The binder covers a surface of TsaE, from Alphaproteobacteria, made up of an exposed β-strand edge, the loops beside it and a helical stretch rich in glutamate. The binder is a 64-residue miniprotein, and every substitution is made in its chain. All structures and binding effects described here come from computation, not measurement.

Target sequence: MLTFLLKSEEETYRFGSSLADKISAGDVITLSGQLGSGKTVLARGLIQTHLNSNEYIPSPTFNLVNIYDSKKPTIWHFDLYRLKNPIEIEELGLDEALADGVTLIEWPEKALEYIPNNVLNIKINTHRETNQRQIQLIESTLWFNRIKEFKFLFESL

Starting binder sequence: MRNRLIVLGVVIDVRITPERRGNRYEVRLRGARPERYAEYRAAVRREYPGLDPDILAAILEALS

Predicted structure:
């Protein structure tokens, strides 16, 4: 487990941006943390950098999934906050995403049984007195070498 | 960009393509039965109250 201190919303965005050149088809990244902790800011950094675009990246809270397929691999951005039944994630296209896309999942606890075990788990904690965020990474063997250099990009805790 | 939603077992896929004068919306339905379109329209409004108004309008038109 790796833990980092992000000193601003801009660093939360940059953390997501720094993942963009580390993703490959079939990858899954989970984003957990309180409402307002920065999950969508991190996702926006990753998606905008991957797409090389400043387009608005809306939260998928109200429609469950946004799919970005203008550049490969396709990024599937799930927000499971409003998910009624866990099986709905399959109907939304999880197996399609896992096959050849990159899957970002906010609120992964809503459908844990459908999420593969060998993934990157990111937990974002807020600090009440500052714009700072604590990011905990629970890596798999697939992710260890890809994220180890983040120690030189962000302040380790 | 595409949005994907579910109502009453119907998967609704909306492709959003930016254009000079706003967005183009293409709606595809999986599992829909035309005799239930009024029911699907009501369910979308009920289940997705915060949905982008332009996306909602495109879905309702496809279900008309």
């Amino acid at each position: 487990m790796l833990t980092f201190l992000l000193k601003s919303e801009e660093e939360t965005y940059r953390f997501g941006s720094s993942l963009a050149d580390k993703i490959s088809a079939g990858d899954v990244i989970t984003l957990s943390g309180q409402l307002g902790s920065g999950k969508t800011v991190l996702a926006r950094g990753l998606i905008q950098t991957h797409l090389n675009s400043n387009e608005y990246i809306p939260s998928p809270t109200f429609n469950l999934v946004n799919i970005y397929d203008s550049k490969k691999p396709t990024i599937w951005h799930f927000d499971l906050y409003r998910l009624k039944n866990p099986i709905e994630i399959e109907e939304l296209g999880l197996d399609e995403a896992l096959a050849d896309g990159v899957t970002l999942i906010e609120w992964p606890e809503k459908a844990l049984e459908y999420i593969p075990n060998n993934v990157l788990n990111i937990k974002i904690n807020t600090h009440r007195e500052t714009n700072q965020r604590q990011i905990q990474l629970i890596e798999s063997t697939l992710w260890f070498n890809r994220i180890k250099e983040f120690k030189f990009l962000f302040e380790s805790l | 960009m595409r949005n994907r939603l579910i109502v009453l077992g119907v998967v609704i896929d909306v492709r959003i393509t930016p254009e000079r004068r706003g967005n183009r919306y293409e709606v595809r339905l999986r599992g829909a039965r035309p005799e239930r379109y009024a029911e699907y329209r009501a369910a979308v409004r009920r289940e997705y109250p915060g949905l982008d108004p332009d996306i909602l309008a495109a879905i309702l038109e496809a279900l008309s």

At the start, the binder's first strand pairs with the target's edge through backbone hydrogen bonds, Arg2 to target Ile67 and Arg4 to target Val65. Binder Met1 and Ile6 lie at either end of this segment, with further contacts from the second strand, the first helix and the following loop. Each mutant is made from, and compared with, the working design, the best so far.

The first mutant changes arginine 2 to phenylalanine, arginine 15 to asparagine and leucine 51 to glutamine, and it ranks lower. Both arginines formed salt bridges with target Asp69, which neither replacement can do, while Leu51 only grazed target Phe62 and Asn63. The mutant cannot be placed reliably on the target, so lost charge pairing is only a plausible cause.

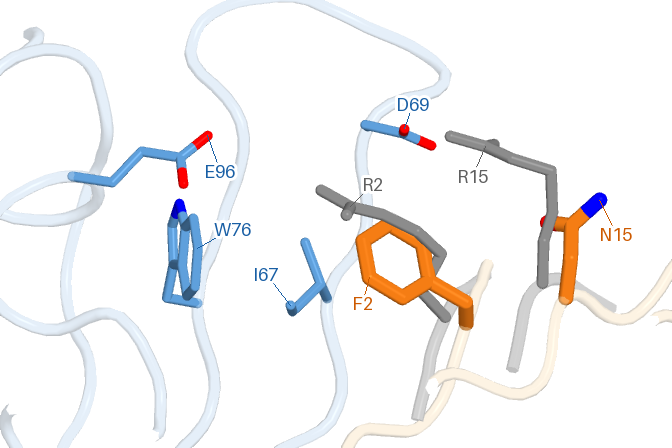
Arginine 2 to phenylalanine and arginine 15 to asparagine near target Ile67 and Asp69, with old side chains gray, new ones orange and target residues blue. The close-ups each come from a single predicted structure, whose polar contacts are dashed; the text follows the consensus of the predictions, so the two can differ.

With arginine 4 to glutamine and isoleucine 6 to glutamate, predicted affinity falls sharply. Arg4 lay against target Val65, Trp76 and Leu92 and paired with Glu96, while Ile6 rested against target Glu88, Glu91 and Leu92. The new pose is uncertain, but removing a positive charge and adding a negative one probably suits this acidic patch poorly.

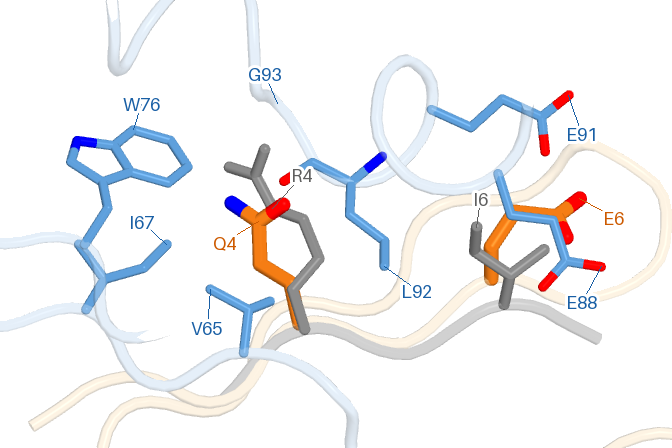
Arginine 4 to glutamine and isoleucine 6 to glutamate, with target Val65, Trp76, Glu88, Glu91 and Leu92.

Changing glutamate 35 to aspartate and leucine 56 to arginine leaves the ranking about level. Neither helical position touches the target consistently, before or after. The starting sequence remains the working design.

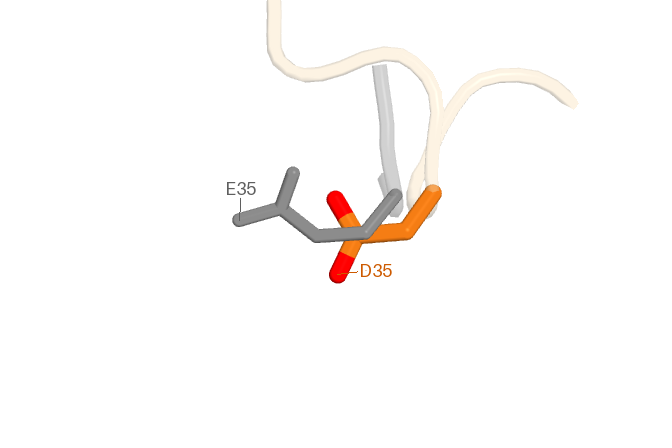
Glutamate 35 to aspartate, with no target residue near enough to draw.

A mutant combining isoleucine 6 to histidine, tyrosine 48 to valine and glycine 50 to tryptophan ranks lower. His6 keeps target Glu91 but loses Glu88 and Leu92. In the binder loop, Val48 only brushes target Phe62, where the tyrosine covered Phe62 and Asn63. Trp50 adds packing against target Phe62 and Arg82, apparently too little to compensate.

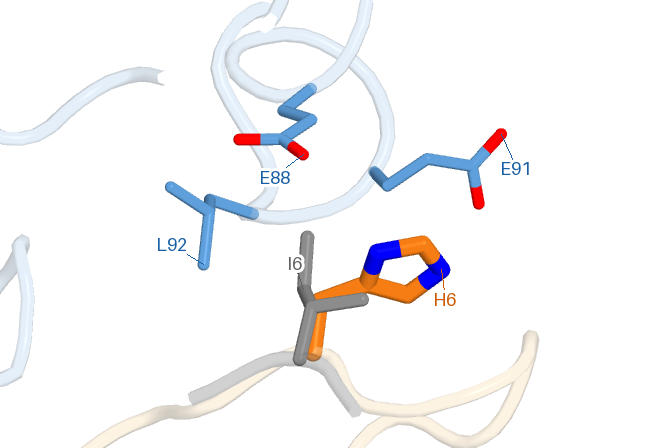
Isoleucine 6 to histidine beside target Glu88, Glu91 and Leu92.

For methionine 1 to glutamine with arginine 2 to leucine, predicted affinity falls. Met1 sat against target Pro58, Asn66 and Tyr68, and Arg2 paired with target Asp69. No dependable pose emerges; a more polar first residue and an uncharged second could each contribute.

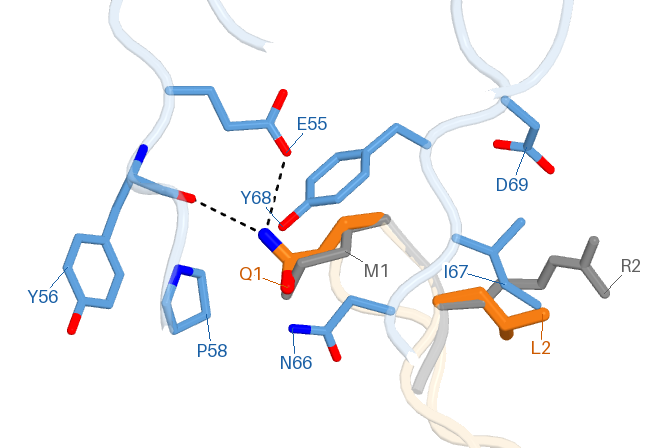
Methionine 1 to glutamine and arginine 2 to leucine, with target Pro58, Asn66, Ile67, Tyr68 and Asp69.

Asparagine 3 to histidine makes little difference to predicted affinity and is not kept. The histidine preserves the packing against target Asn63 and the hydrogen bond to Asn66, and adds a hydrogen bond to Asn63 without evident benefit.

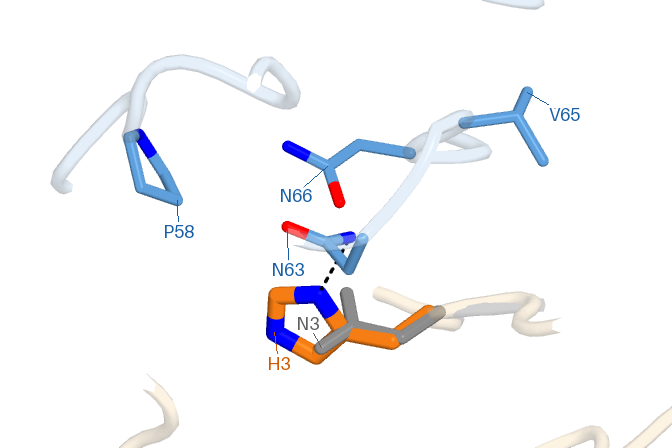
Asparagine 3 to histidine near target Asn63 and Asn66.

Tyrosine 48 to serine with glycine 50 to isoleucine ranks about the same, and the working design stands. Ser48 leaves the interface, but Ile50 settles against target Phe62, perhaps standing in for the ring. Elsewhere, binder Arg30 gains a hydrogen bond to the backbone of target Glu91, and binder Glu47 switches its salt bridge from target Lys84 to Arg82. Binder Met1 loses touch with target Asn66, and binder Ile6 with target Glu91.

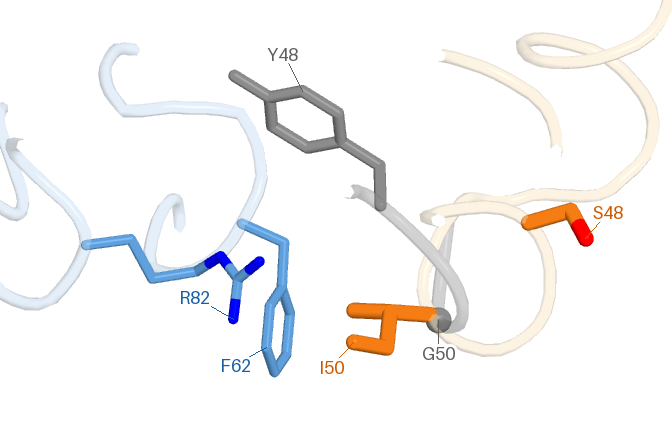
Tyrosine 48 to serine and glycine 50 to isoleucine near target Phe62 and Arg82, with the old binder laid onto the new pose.

Methionine 1 to phenylalanine together with arginine 15 to asparagine ranks lower. The substitutions put a rigid ring where a flexible chain met target Pro58 and Tyr68, and remove a partner of target Asp69. The pose is too uncertain to show which matters.

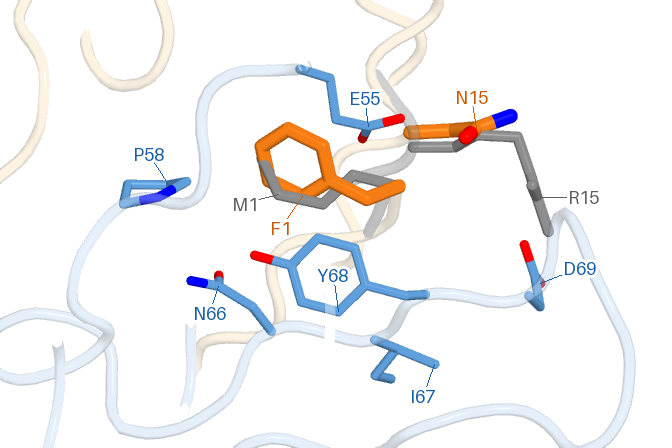
Methionine 1 to phenylalanine and arginine 15 to asparagine, with target Pro58, Tyr68 and Asp69.

With aspartate 13 to glutamate, predicted affinity rises, and this mutant becomes the working design. Either side chain, on the binder's second strand, only skims target Ile67. Binder Arg30 gains a hydrogen bond to the backbone of target Glu91, but that bond appeared earlier without an overall gain. The contacts do not clearly explain the result, though glutamate generally suits a β-strand better than aspartate.

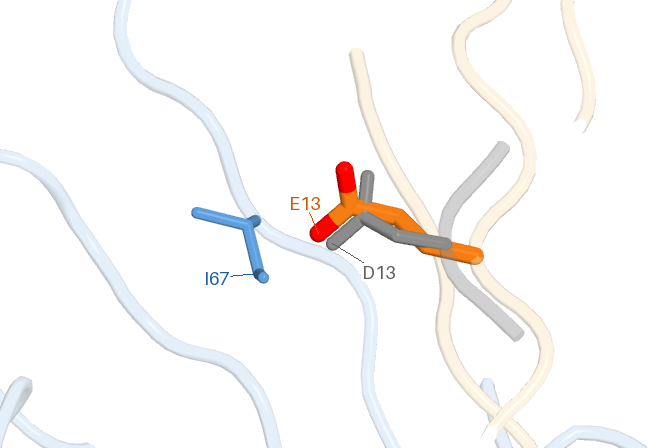
Aspartate 13 to glutamate beside target Ile67.

Asparagine 3 to glutamine plus alanine 38 to proline ranks higher, and both are carried forward. In the preceding working design, Asn3 only rested against target Asn63. The longer Gln3 also reaches target Asn66, packing against it and forming a hydrogen bond. Position 38, in the first helix, stays off the target, so Gln3 is the more visible explanation, although the two effects are not separated.

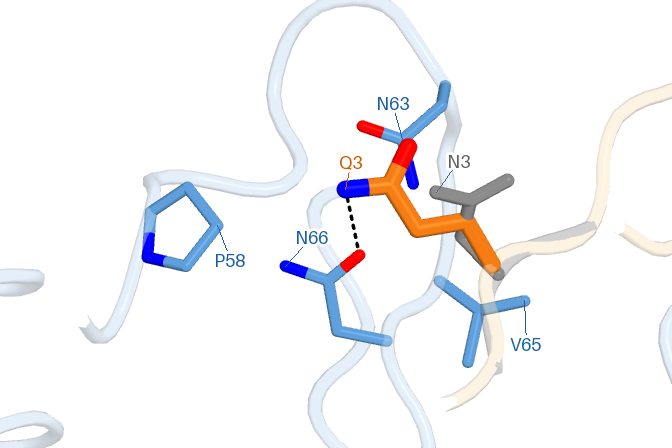
Asparagine 3 to glutamine near target Asn63 and Asn66.

When arginine 45 to leucine, proline 49 to alanine and isoleucine 55 to valine are combined, predicted affinity rises, and all three enter the working design. None of the new residues holds a lasting contact with the target, and Pro49's faint touch on target Arg82 disappears. Binder Leu51 now lies against target Asn63, while binder Gln3 loses its packing with target Asn66 but keeps the hydrogen bond. The benefit may be indirect, through the seating of the binder loop.

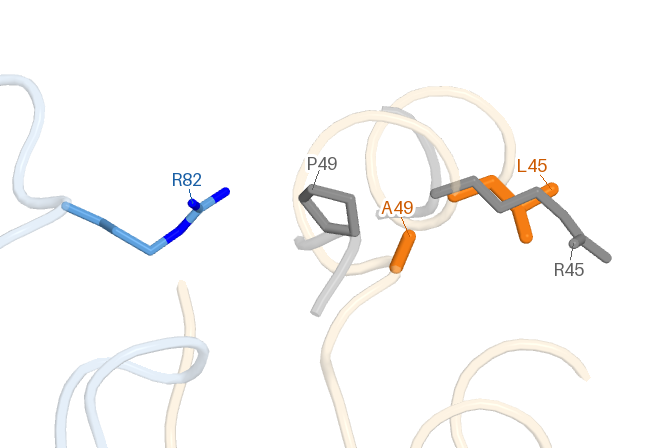
Proline 49 to alanine and arginine 45 to leucine, with target Arg82.

Arginine 4 to tryptophan with glutamate 47 to tryptophan ranks far lower. Trp4 retains the strand pairing and the packing against target Val65, Ile67, Trp76 and Leu92, but loses the salt bridge to Glu96 and the hydrogen bond to the Leu92 backbone. Trp47 touches target Lys84 without pairing with its charge, and binder Val11 and Arg30 let go of target Glu91. Bulk appears to be a poor replacement for these polar interactions.

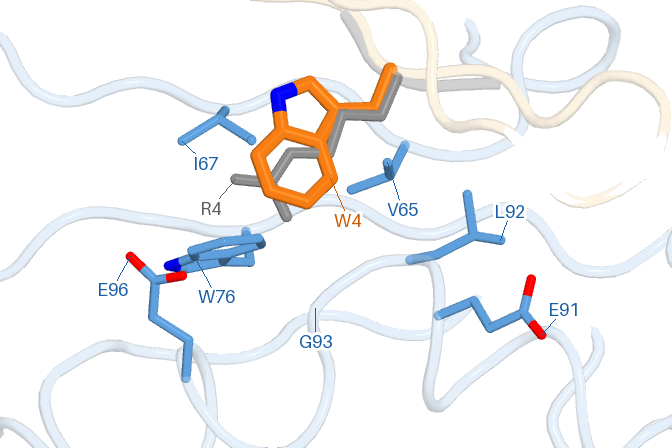
Arginine 4 to tryptophan among target Val65, Ile67, Trp76, Leu92 and Glu96.

After glutamine 3 to leucine and isoleucine 6 to aspartate, predicted affinity falls. Leu3 still meets target Asn63, but its side chain cannot hydrogen-bond to Asn66. Asp6 gives up the isoleucine's packing and sets a negative charge near target Glu91, where repulsion is likely.

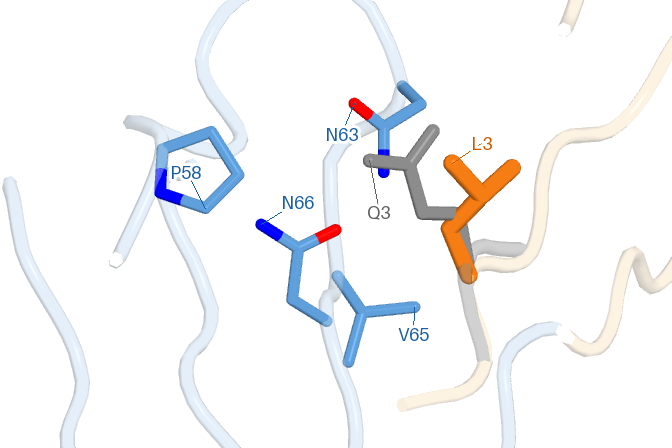
Glutamine 3 to leucine near target Asn63 and Asn66.

The mutant carrying arginine 2 to tryptophan, arginine 4 to alanine and leucine 51 to isoleucine ranks far lower. Trp2 trades the salt bridge with target Asp69 for a hydrogen bond, and Ala4 keeps only its backbone bond to target Val65. Ile51 loses target Asn63, and binder Met1 loses target Asn66. The strands still pair, suggesting that backbone bonds cannot make up for the missing side-chain contacts.

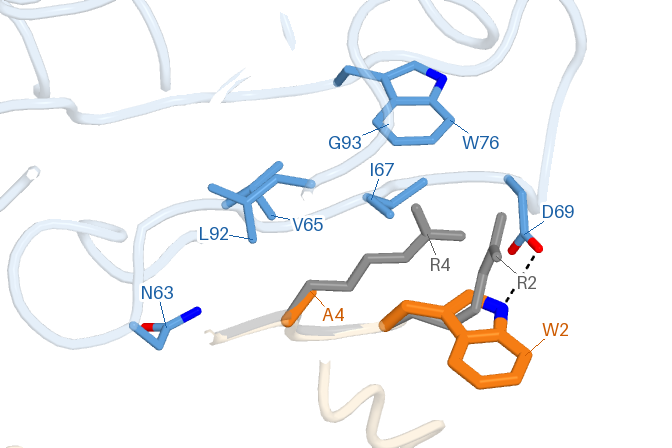
Arginine 4 to alanine and arginine 2 to tryptophan, with target Val65, Ile67, Asp69, Trp76 and Leu92.

Arginine 4 to glutamine, this time alone, lowers predicted affinity. Gln4 maintains the strand pairing and contact with target Val65 and Ile67, but no longer reaches Trp76, Leu92 or Glu96. This isolates position 4 and suggests that arginine's length and charged tip serve together, a reading consistent with the tryptophan and alanine mutants.

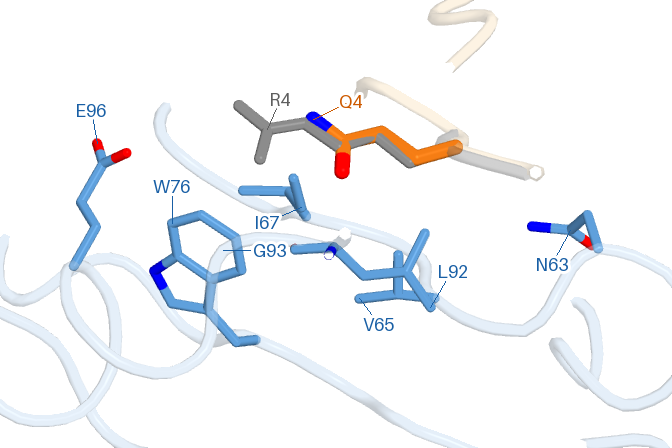
Arginine 4 to glutamine, with target Val65, Ile67, Trp76, Leu92 and Glu96.

Arginine 30 to lysine leaves predicted affinity essentially unchanged and is not adopted. The lysine, on the binder's third strand, drops the hydrogen bond to the backbone of target Glu91, so that bond seems to contribute little.

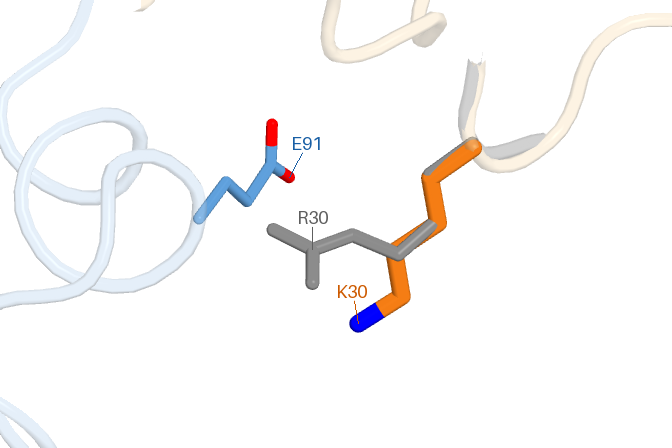
Arginine 30 to lysine near target Glu91.

With methionine 1 to asparagine, isoleucine 6 to arginine and leucine 51 to serine, predicted affinity falls steeply. Asn1 hydrogen-bonds to target Glu55 and keeps Tyr68, but loses Pro58 and Asn66. Arg6 forms salt bridges with target Glu88 and Glu91 yet leaves Leu92. Ser51 scarcely reaches target Phe62 and Asn63, and binder Arg30 loses its bond to target Glu91. The new polar contacts apparently fail to repay the lost nonpolar packing.

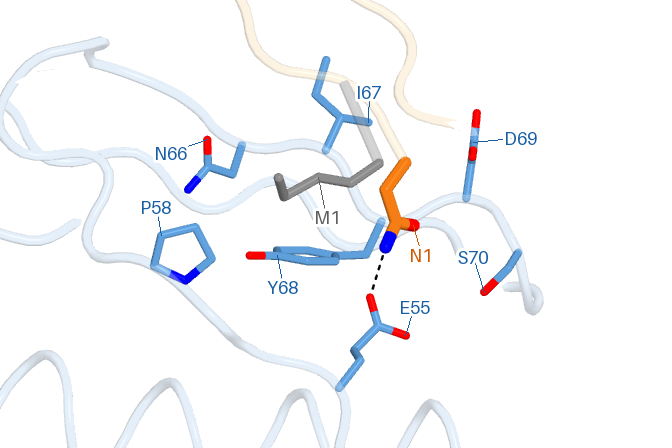
Methionine 1 to asparagine, with target Glu55, Pro58, Asn66 and Tyr68.

Glutamine 3 to histidine ranks lower. Histidine makes the same kinds of contact, lying against target Asn63 and hydrogen-bonding to Asn66, so the contacts do not explain the drop. The result does agree with histidine earlier matching asparagine, and glutamine's flexibility may allow a better fit.

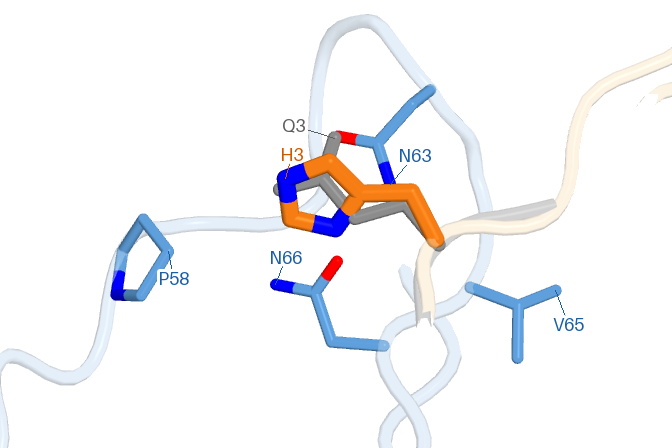
Glutamine 3 to histidine near target Asn63 and Asn66.

A combination of methionine 1 to tryptophan, glutamine 3 to asparagine and isoleucine 6 to tryptophan ranks far lower. Trp1 touches the same target residues as methionine, Asn3 loses the hydrogen bond to target Asn66, and Trp6 loses target Leu92. Binder Val11 and Arg30 also part from target Glu91. The large rings may disturb the strand's seating, but no one substitution can be blamed.

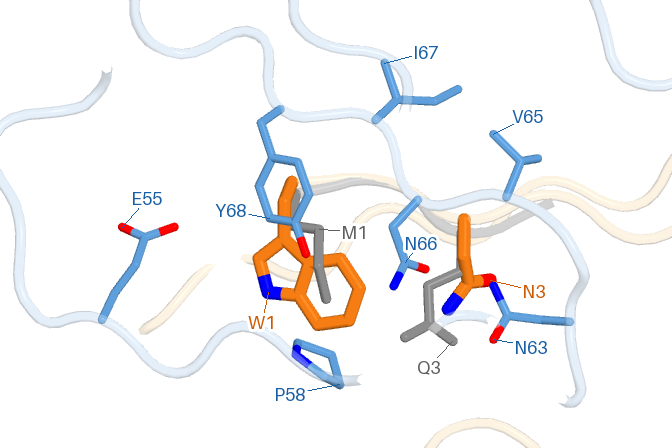
Methionine 1 to tryptophan and glutamine 3 to asparagine, with target Pro58, Asn63, Asn66 and Tyr68.

The best design overall carries asparagine 3 to glutamine, aspartate 13 to glutamate, alanine 38 to proline, arginine 45 to leucine, proline 49 to alanine and isoleucine 55 to valine. It ranks far higher than the start, and its interface is predicted with confidence.

Final binder sequence: MRQRLIVLGVVIEVRITPERRGNRYEVRLRGARPERYPEYRAAVLREYAGLDPDVLAAILEALS

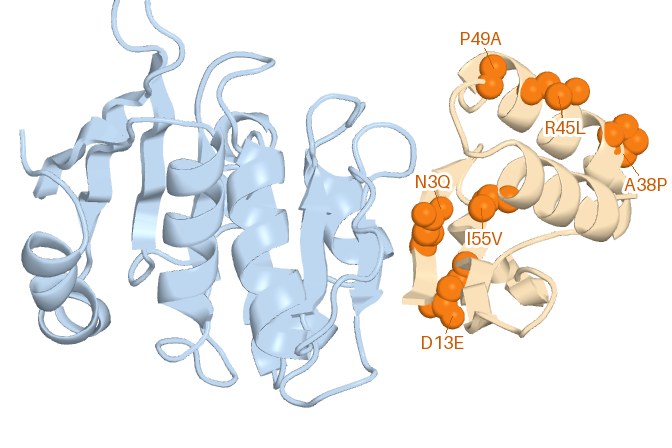
The final complex, with the target pale blue, the binder pale orange and side chains that differ from the start as orange spheres.

On this target, the predictions favor a binder strand paired with target Val65 and Ile67. The clearest preference is for arginine at binder position 4, which crosses target Trp76 and Leu92 to pair with Glu96. At position 3 they favor glutamine, facing target Asn63 and Asn66. Evidence from combined substitutions supports methionine at position 1 against target Pro58 and Tyr68, arginines at 2 and 15 for target Asp69, and isoleucine at 6 reaching target Leu92.

Beyond that strand, the favored design covers target Phe62 with binder Tyr48 and Leu51, although isoleucine at 50 may stand in for the tyrosine. It also pairs binder Glu47 with target Lys84 and has glutamate rather than aspartate at binder position 13. The predictions argue against shortening or neutralizing binder Arg4, bringing acidic side chains near target Glu88 and Glu91, crowding the first strand with tryptophans, and trading nonpolar packing for extra polar contacts.